Binder mutations against a dihydroneopterin aldolase/epimerase domain protein

The target was a dihydroneopterin aldolase/epimerase domain-containing protein from Pseudomonadota, possibly a single domain of it.

Target sequence: MKAQIELTDLDLNIAIGSYTEGDVVPDKHILDLNLSIDPALVLIDQDQMDRVFDYDPLIREIQRLAEEMHYETQERFITRIVDECVRYNEIKSVEVFLRKSPVFGSSGELGVRLEIGESDLANLRTNR

Starting binder, an 83-residue miniprotein: QIDYSKYKFSRPELLLRFRVPLKAYRRNGGDSDEARERLRRFLERAGIDPSDVPVNLSEYVRPGDTDEEAFQRFLEAVRRAQQ

The two are predicted to dock like this:
Amino acid sequence: MKAQIELTDLDLNIAIGSYTEGDVVPDKHILDLNLSIDPALVLIDQDQMDRVFDYDPLIREIQRLAEEMHYETQERFITRIVDECVRYNEIKSVEVFLRKSPVFGSSGELGVRLEIGESDLANLRTNR
Amino acid sequence: QIDYSKYKFSRPELLLRFRVPLKAYRRNGGDSDEARERLRRFLERAGIDPSDVPVNLSEYVRPGDTDEEAFQRFLEAVRRAQQ
């Protein structure tokens, strides 16, 4: 049995990259975030918030981090997302996909996808 | 014309970074402490003295503006500050 929380197509208020005259400057940075959790946090016997994973604080902090500062790379912001995810023991594994558009004329998407399995995520927690 | 050599960023870089306080302003439905703080932070990072230009996004933004249109009004304030 597998359970996942899926955040899809979150438009982040973030500034990533350095640009000069003639460069195409992206106007969107979109986040997908998938979190594996214990199925017991989905198959609940009482309708109460203390029976589920409350993802709202995580999502709010990701948005706050996005707006806090400029990032030179998408990879640096992904690293901060992962650093935040490791604070939640309920999260067993993480997949993050961060992408920007447009990148060529008025079109194109360019993104970085990182998938972190349960053992690797546990190691990241231990090395905090 | 703006002398960008006085500042840390080119025009496209300024636009990229200006969008952060601009989106905060629009999300809040107007001026707010959050939008002002983000604009002030943007100015400091760009090397633009916050005392030289308006620190409220309402000075730059009209209803229905694109990001570029609001940014052009911001650039006009910067140009005046250089004179």
């Amino acid at each position: 049995m597998k359970a996942q929380i899926e955040l899809t197509d979150l438009d982040l208020n973030i500034a990533i990259g350095s640009y000069t005259e003639g460069d195409v400057v992206p106007d969107k940075h979109i986040l997908d975030l998938n979190l594996s959790i214990d199925p017991a946090l989905v198959l609940i016997d009482q309708d109460q918030m203390d029976r589920v994973f409350d993802y709202d604080p995580l999502i709010r902090e990701i948005q706050r981090l996005a707006e806090e500062m400029h990032y030179e790379t998408q990879e640096r912001f992904i690293t901060r997302i992962v650093d935040e995810c490791v604070r939640y023991n309920e999260i067993k594994s993480v997949e993050v996909f961060l992408r920007k558009s447009p990148v060529f004329g008025s079109s194109g998407e360019l993104g970085v996808r990182l998938e972190i399995g349960e053992s690797d995520l546990a190691n990241l927690r231990t090395n905090r | 014309q703006i002398d960008y050599s006085k500042y840390k960023f080119s025009r496209p870089e300024l636009l990229l970074r200006f969008r952060v306080p601009l989106k905060a302003y629009r999300r809040n439905g107007g001026d707010s402490d959050e939008a002002r703080e983000r604009l002030r932070r943007f100015l400091e990072r760009a090397g633009i003295d916050p005392s030289d230009v308006p620190v409220n996004l309402s000075e730059y933004v009209r209803p229905g503006d694109t990001d570029e249109e609001a940014f052009q009004r911001f650039l006009e304030a910067v140009r005046r500050a250089q004179q």

The target site consisted mostly of loops, including Asn13 to Glu21, Val25, Pro26 and His70, together with Asp27 on a strand and Glu67 and Glu68 on a helix. All structures and effects were computed, not measured. Each round mutated the best binder so far, the parent sequence, and was compared with it.

Round 1. L16I + R27K changed two residues in helix 1: Leu16 lay against target Ala15, Tyr19 and Val25, and Arg27 formed a salt bridge with target Glu67. Computed binding went down, and the complex could not be placed reliably. Branched isoleucine may have fitted the hydrophobic patch poorly, or shorter lysine may have missed the glutamate.

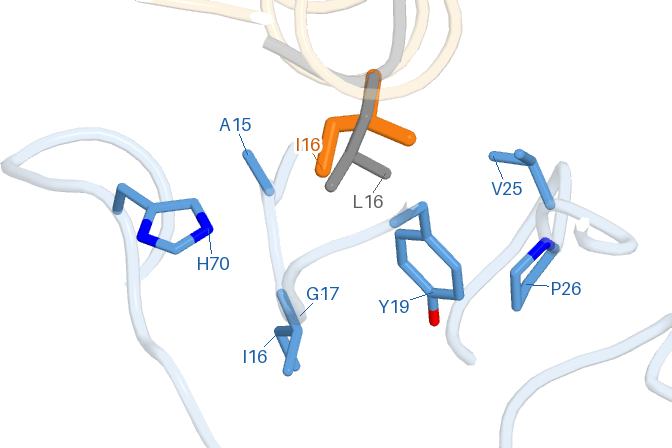
L16I beside target Ala15, Tyr19 and Val25, with the old side chain gray, the new one orange and target residues blue. Here and below, any dashes link polar atoms that lie close in one sampled model; some don't hold up in repeat predictions, and the text doesn't count them.

Round 2. R45N replaced a helix 2 arginine that had no persistent target contact. It was predicted to be helpful and entered the parent sequence. Asn45 made no persistent contact either, and binder Pro12 and Lys23 lost interactions with target Tyr19 and Asp27, respectively, so the contacts did not explain the gain.

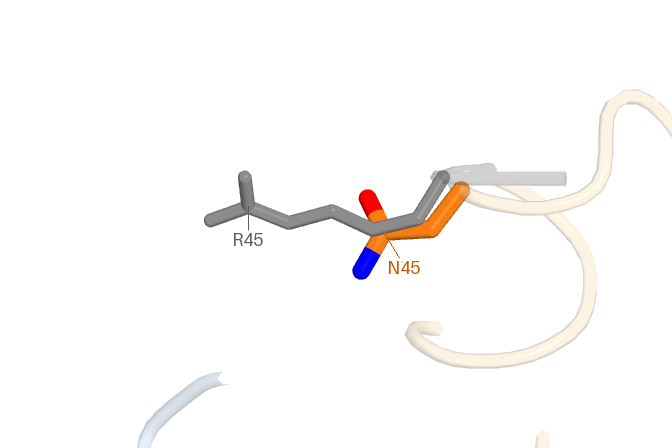
R45N, with no target residue near enough to draw.

Round 3. E13I + R41Y removed Glu13, which touched target Ser18 and hydrogen-bonded to the Tyr19 backbone, and Arg41, which bonded to the backbone of target Glu68. Computed binding fell sharply, leaving no dependable model. Isoleucine cannot form side-chain hydrogen bonds, one possible cause.

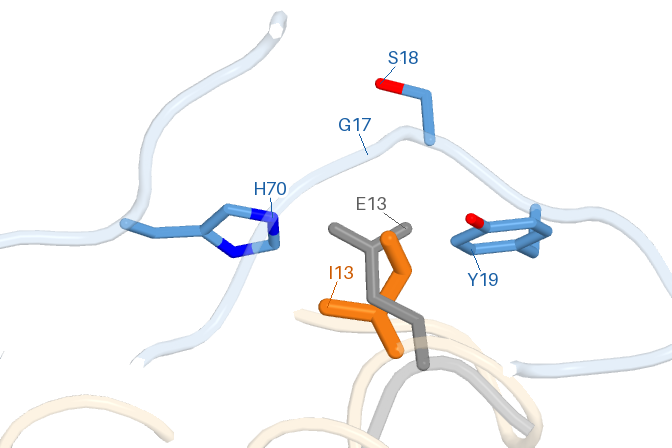
E13I near target Ser18, Tyr19 and His70.

Round 4. R38V removed a helix 2 salt bridge to target Glu67. The mutation was predicted to be harmless but brought no gain and was not kept. Val38 only grazed the glutamate, suggesting that this bridge was dispensable, perhaps because binder Arg27 offered another.

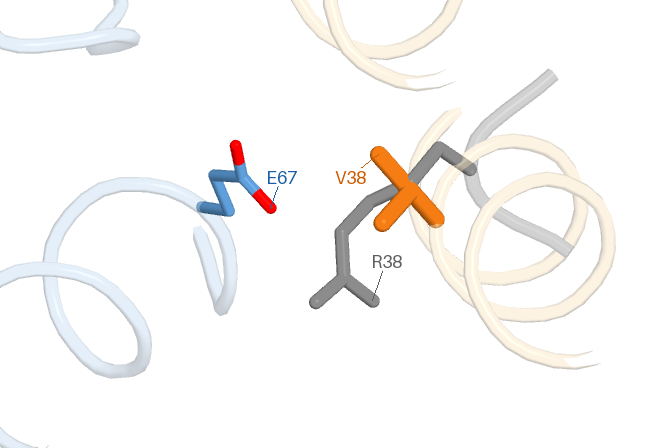
R38V beside target Glu67.

Round 5. S10Y + R11T + R19S + V20S spanned helix 1 and the preceding loop. Ser10 and Arg19 had bonded to the target backbone at Tyr19 and Pro26, Arg11 had brushed target Glu21, and Val20 had rested on target Asn13 and Ile14. The set was expected to reduce affinity greatly. No reliable pose emerged; lost hydrogen bonds and nonpolar contact could both have contributed.

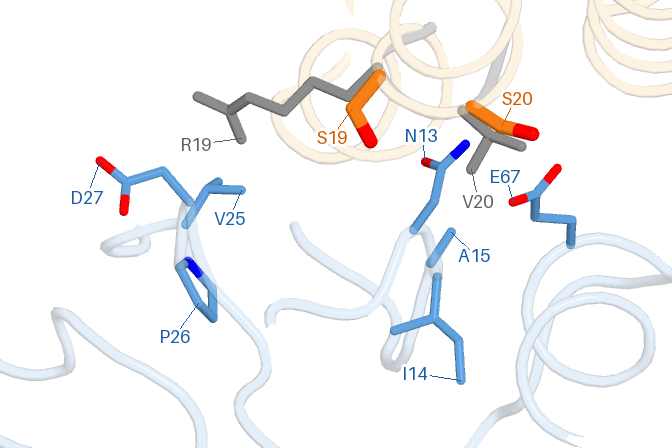
V20S and R19S laid onto the parent's pose, near target Asn13, Ile14 and Pro26.

Round 6. S10A + E13Y + R19E + R41Y replaced four residues bonded to the target backbone, at Tyr19 (the first two), Pro26 and Glu68. Computed binding dropped steeply, and the binder's placement was uncertain. Besides disturbing these bonds, the set put a negative charge near target Asp27, possibly causing repulsion.

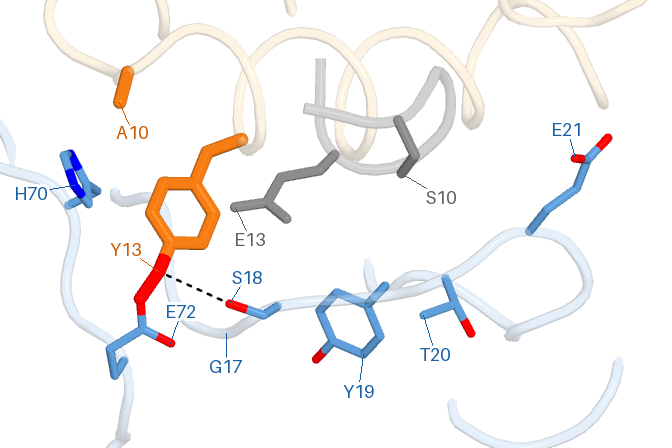
E13Y and S10A near target Ser18, Tyr19 and Thr20.

Round 7. E13I + L16F + A24Q + R41Y combined the round 3 pair with changes to Leu16, on the target's hydrophobic patch, and Ala24, which skimmed target Asn13. It was predicted to be very harmful and gave no trustworthy pose. The pair had already done badly, so little could be inferred about the additions.

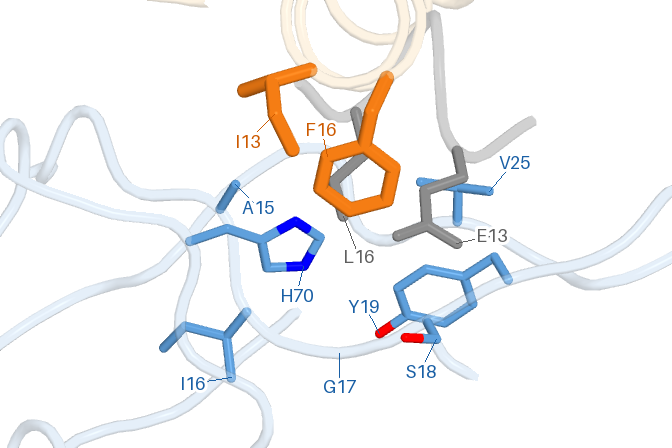
L16F and E13I near target Ala15, Ser18, Tyr19 and Val25.

Round 8. L16A + R19L + K23R + R41Q altered the patch-covering leucine, two backbone-bonding arginines and Lys23, which paired with target Asp11 and touched Asn13. A large loss of affinity was predicted, with no credible complex. Alanine may have left the patch uncovered, although no mutation was isolated.

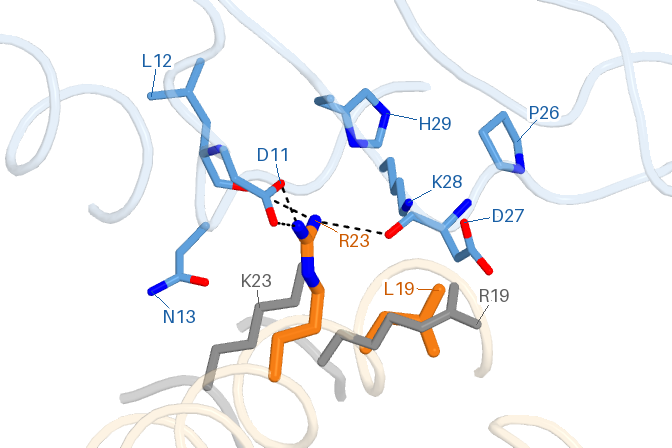
K23R and R19L near target Asp11, Asn13 and Asp27.

Round 9. R27K + E34Q changed two residues facing target Glu67, one oppositely charged and one like-charged. Computed binding was essentially unchanged, and the parent sequence stayed. Lys27 lost the salt bridge, while Gln34 hydrogen-bonded to Glu67. Relief of repulsion may have offset the loss.

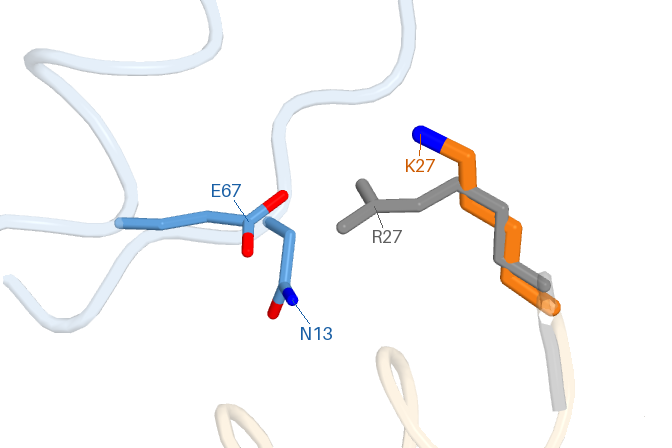
R27K near target Asn13 and Glu67.

Round 10. E13T + R17M replaced the glutamate at target Ser18 and Tyr19 and an arginine hydrogen-bonded to target His70. The pair was expected to enhance affinity greatly and was carried forward. Thr13 kept both contacts with a shorter, neutral side chain, and Met17 lay against target Ala15 and His70. Binder Phe9 and Pro12 gained contact with target His70 and Tyr19, respectively. A closer nonpolar fit was plausible, but credit could not be divided.

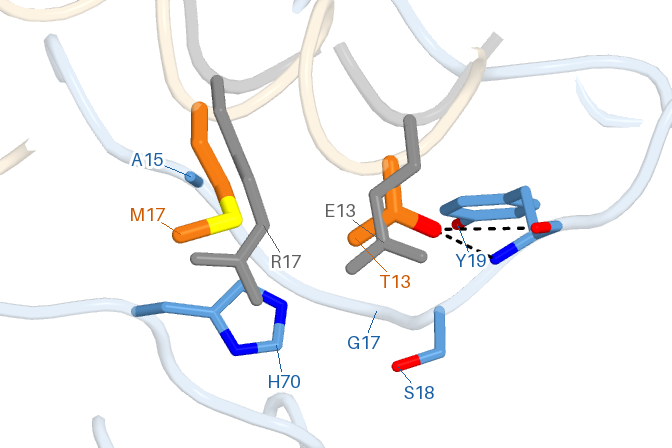
E13T and R17M near target Ala15, Ser18, Tyr19 and His70.

Round 11. R11Q + L16M + V20A + R27K changed the residues facing target Glu21, the hydrophobic patch, Asn13 and Ile14, and Glu67, respectively. Computed binding went down substantially. Met16 kept the patch and added target Ile16, but Gln11, Ala20 and Lys27 made no lasting contact. Losing the valine's contacts and the Arg27 bridge probably outweighed that addition.

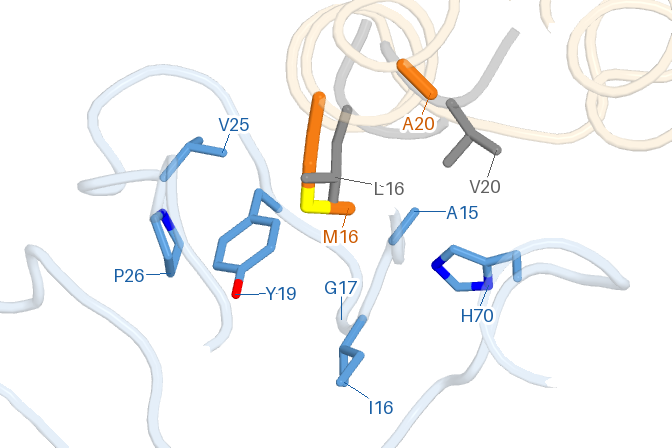
L16M and V20A, with target Ala15, Ile16, Tyr19 and Val25.

Round 12. R19M + R27V removed Arg19, now only loosely touching the target, and the Arg27 bridge to target Glu67. This was predicted to be harmful. Met19 just reached target Asn13, and Val27 held no contact. The bridge was the likelier cause, since nothing compensated for it as Gln34 may have in round 9.

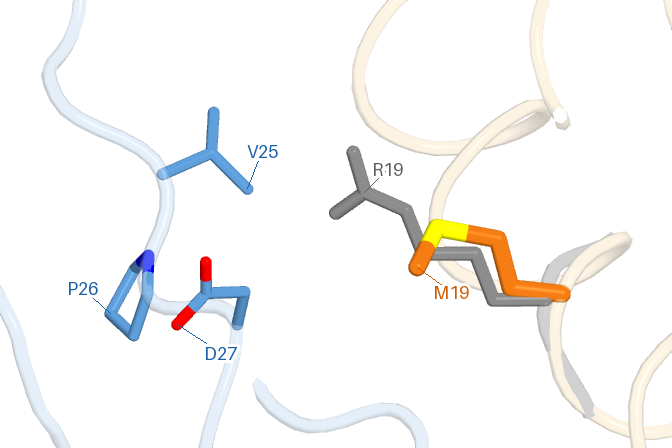
R19M near target Val25, Pro26 and Asp27.

Round 13. F9Q + P12F + T13Y + R27Y replaced residues touching target His70, Tyr19 to Glu21, Ser18 and Tyr19, and Glu67, respectively. Expected affinity declined markedly, and the pose was unresolved. Aromatic rings at binder positions 12 and 13 may have crowded the target loop.

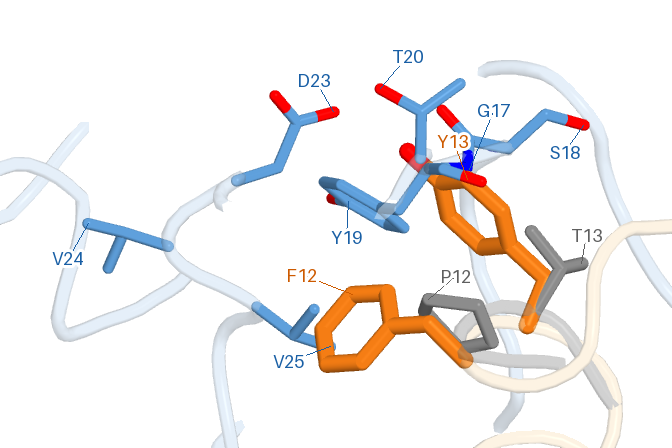
T13Y and P12F laid onto the parent's pose, near target Ser18, Tyr19 and Thr20.

Round 14. F9H + R38V + V55I + V78L changed Phe9, against target His70; Arg38, paired with target Glu67; and two valines without regular target contact, in a loop and helix 3. Computed binding went up, and all four were kept. His9 retained the His70 contact, Val38 grazed Glu67, and binder Arg11 gained a salt bridge to target Glu21. That bridge may have helped, but the responsible mutation was unclear.

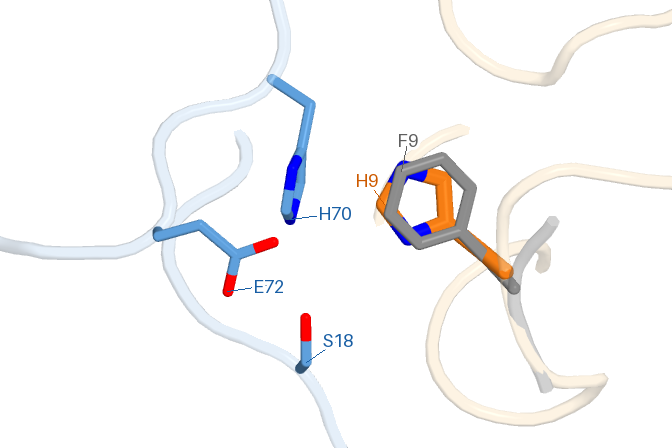
F9H near target Ser18, His70 and Glu72.

Round 15. H9N + T13L + M17E + R41Y altered two contacts with target His70, the threonine bonded to target Tyr19, and an arginine now only skimming target Glu67 and Glu68. The set was predicted to be strongly harmful. Asn9 lost contact, Leu13 and Glu17 met His70, and Tyr41 rested on Glu68. The new contacts apparently could not replace those lost at target Ala15, Ser18, Tyr19 and Glu21.

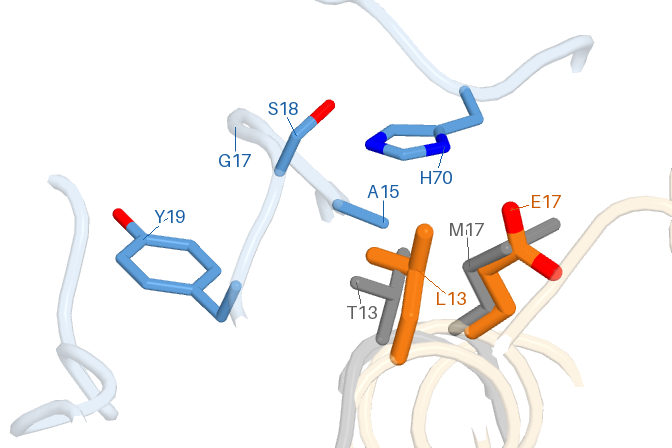
T13L and M17E near target Ala15, Tyr19 and His70.

Round 16. S10M + R11I + R19Q + R41H removed the serine bonded to target Tyr19, the bridge to target Glu21 and two lightly engaged arginines. Computed binding went down. His41 lay against target Glu68, but Met10, Ile11 and Gln19 made only glancing contacts. The lost polar interactions probably mattered, as may the loss of binder Met17's contact with target Ala15.

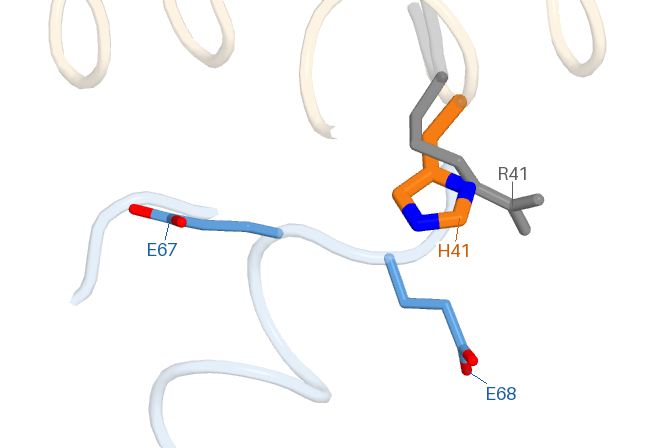
R41H beside target Glu67 and Glu68.

The best design came from round 14 and carried F9H + E13T + R17M + R38V + R45N + V55I + V78L. Its predicted binding far exceeded that of the start, and its interface was modelled with confidence. In this model, binder Asn45 touched target Met69 and bonded to the Glu68 backbone.

Final sequence: QIDYSKYKHSRPTLLLMFRVPLKAYRRNGGDSDEAREVLRRFLENAGIDPSDVPINLSEYVRPGDTDEEAFQRFLEALRRAQQ

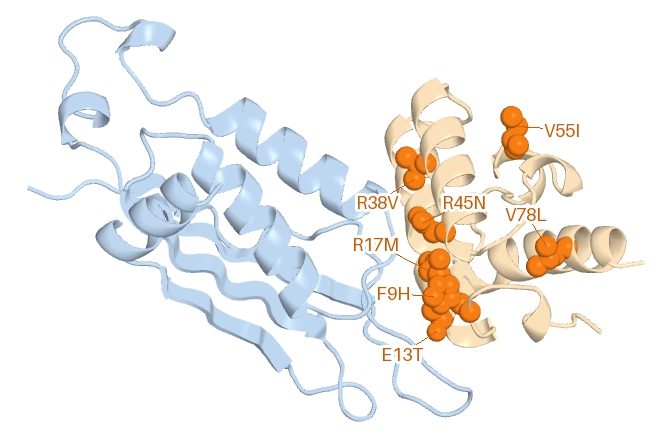
The final complex, with the target pale blue, the binder pale orange and side chains that differ from the start as orange spheres.

The predictions favored an interface carried by helix 1 and the loop before it. Small hydroxyl side chains, binder Ser10 and Thr13, bonded to the target's Tyr19 backbone. Nonpolar Pro12, Leu16, Met17 and Val20 covered the target's loop surface around Ile14, Ala15, Tyr19 and Val25, while a ring at binder position 9 met target His70. Positive Arg11, Lys23 and Arg27 paired with target Glu21, Asp11 and Glu67, respectively, whereas binder position 38 needed no charge.

The predictions argued against large hydrophobic residues at binder position 13, replacing Ser10 or Leu16, shrinking Val20, tyrosine at position 41, and removing Arg27 without compensation. These cautions all came from combined mutations, so each remained tentative.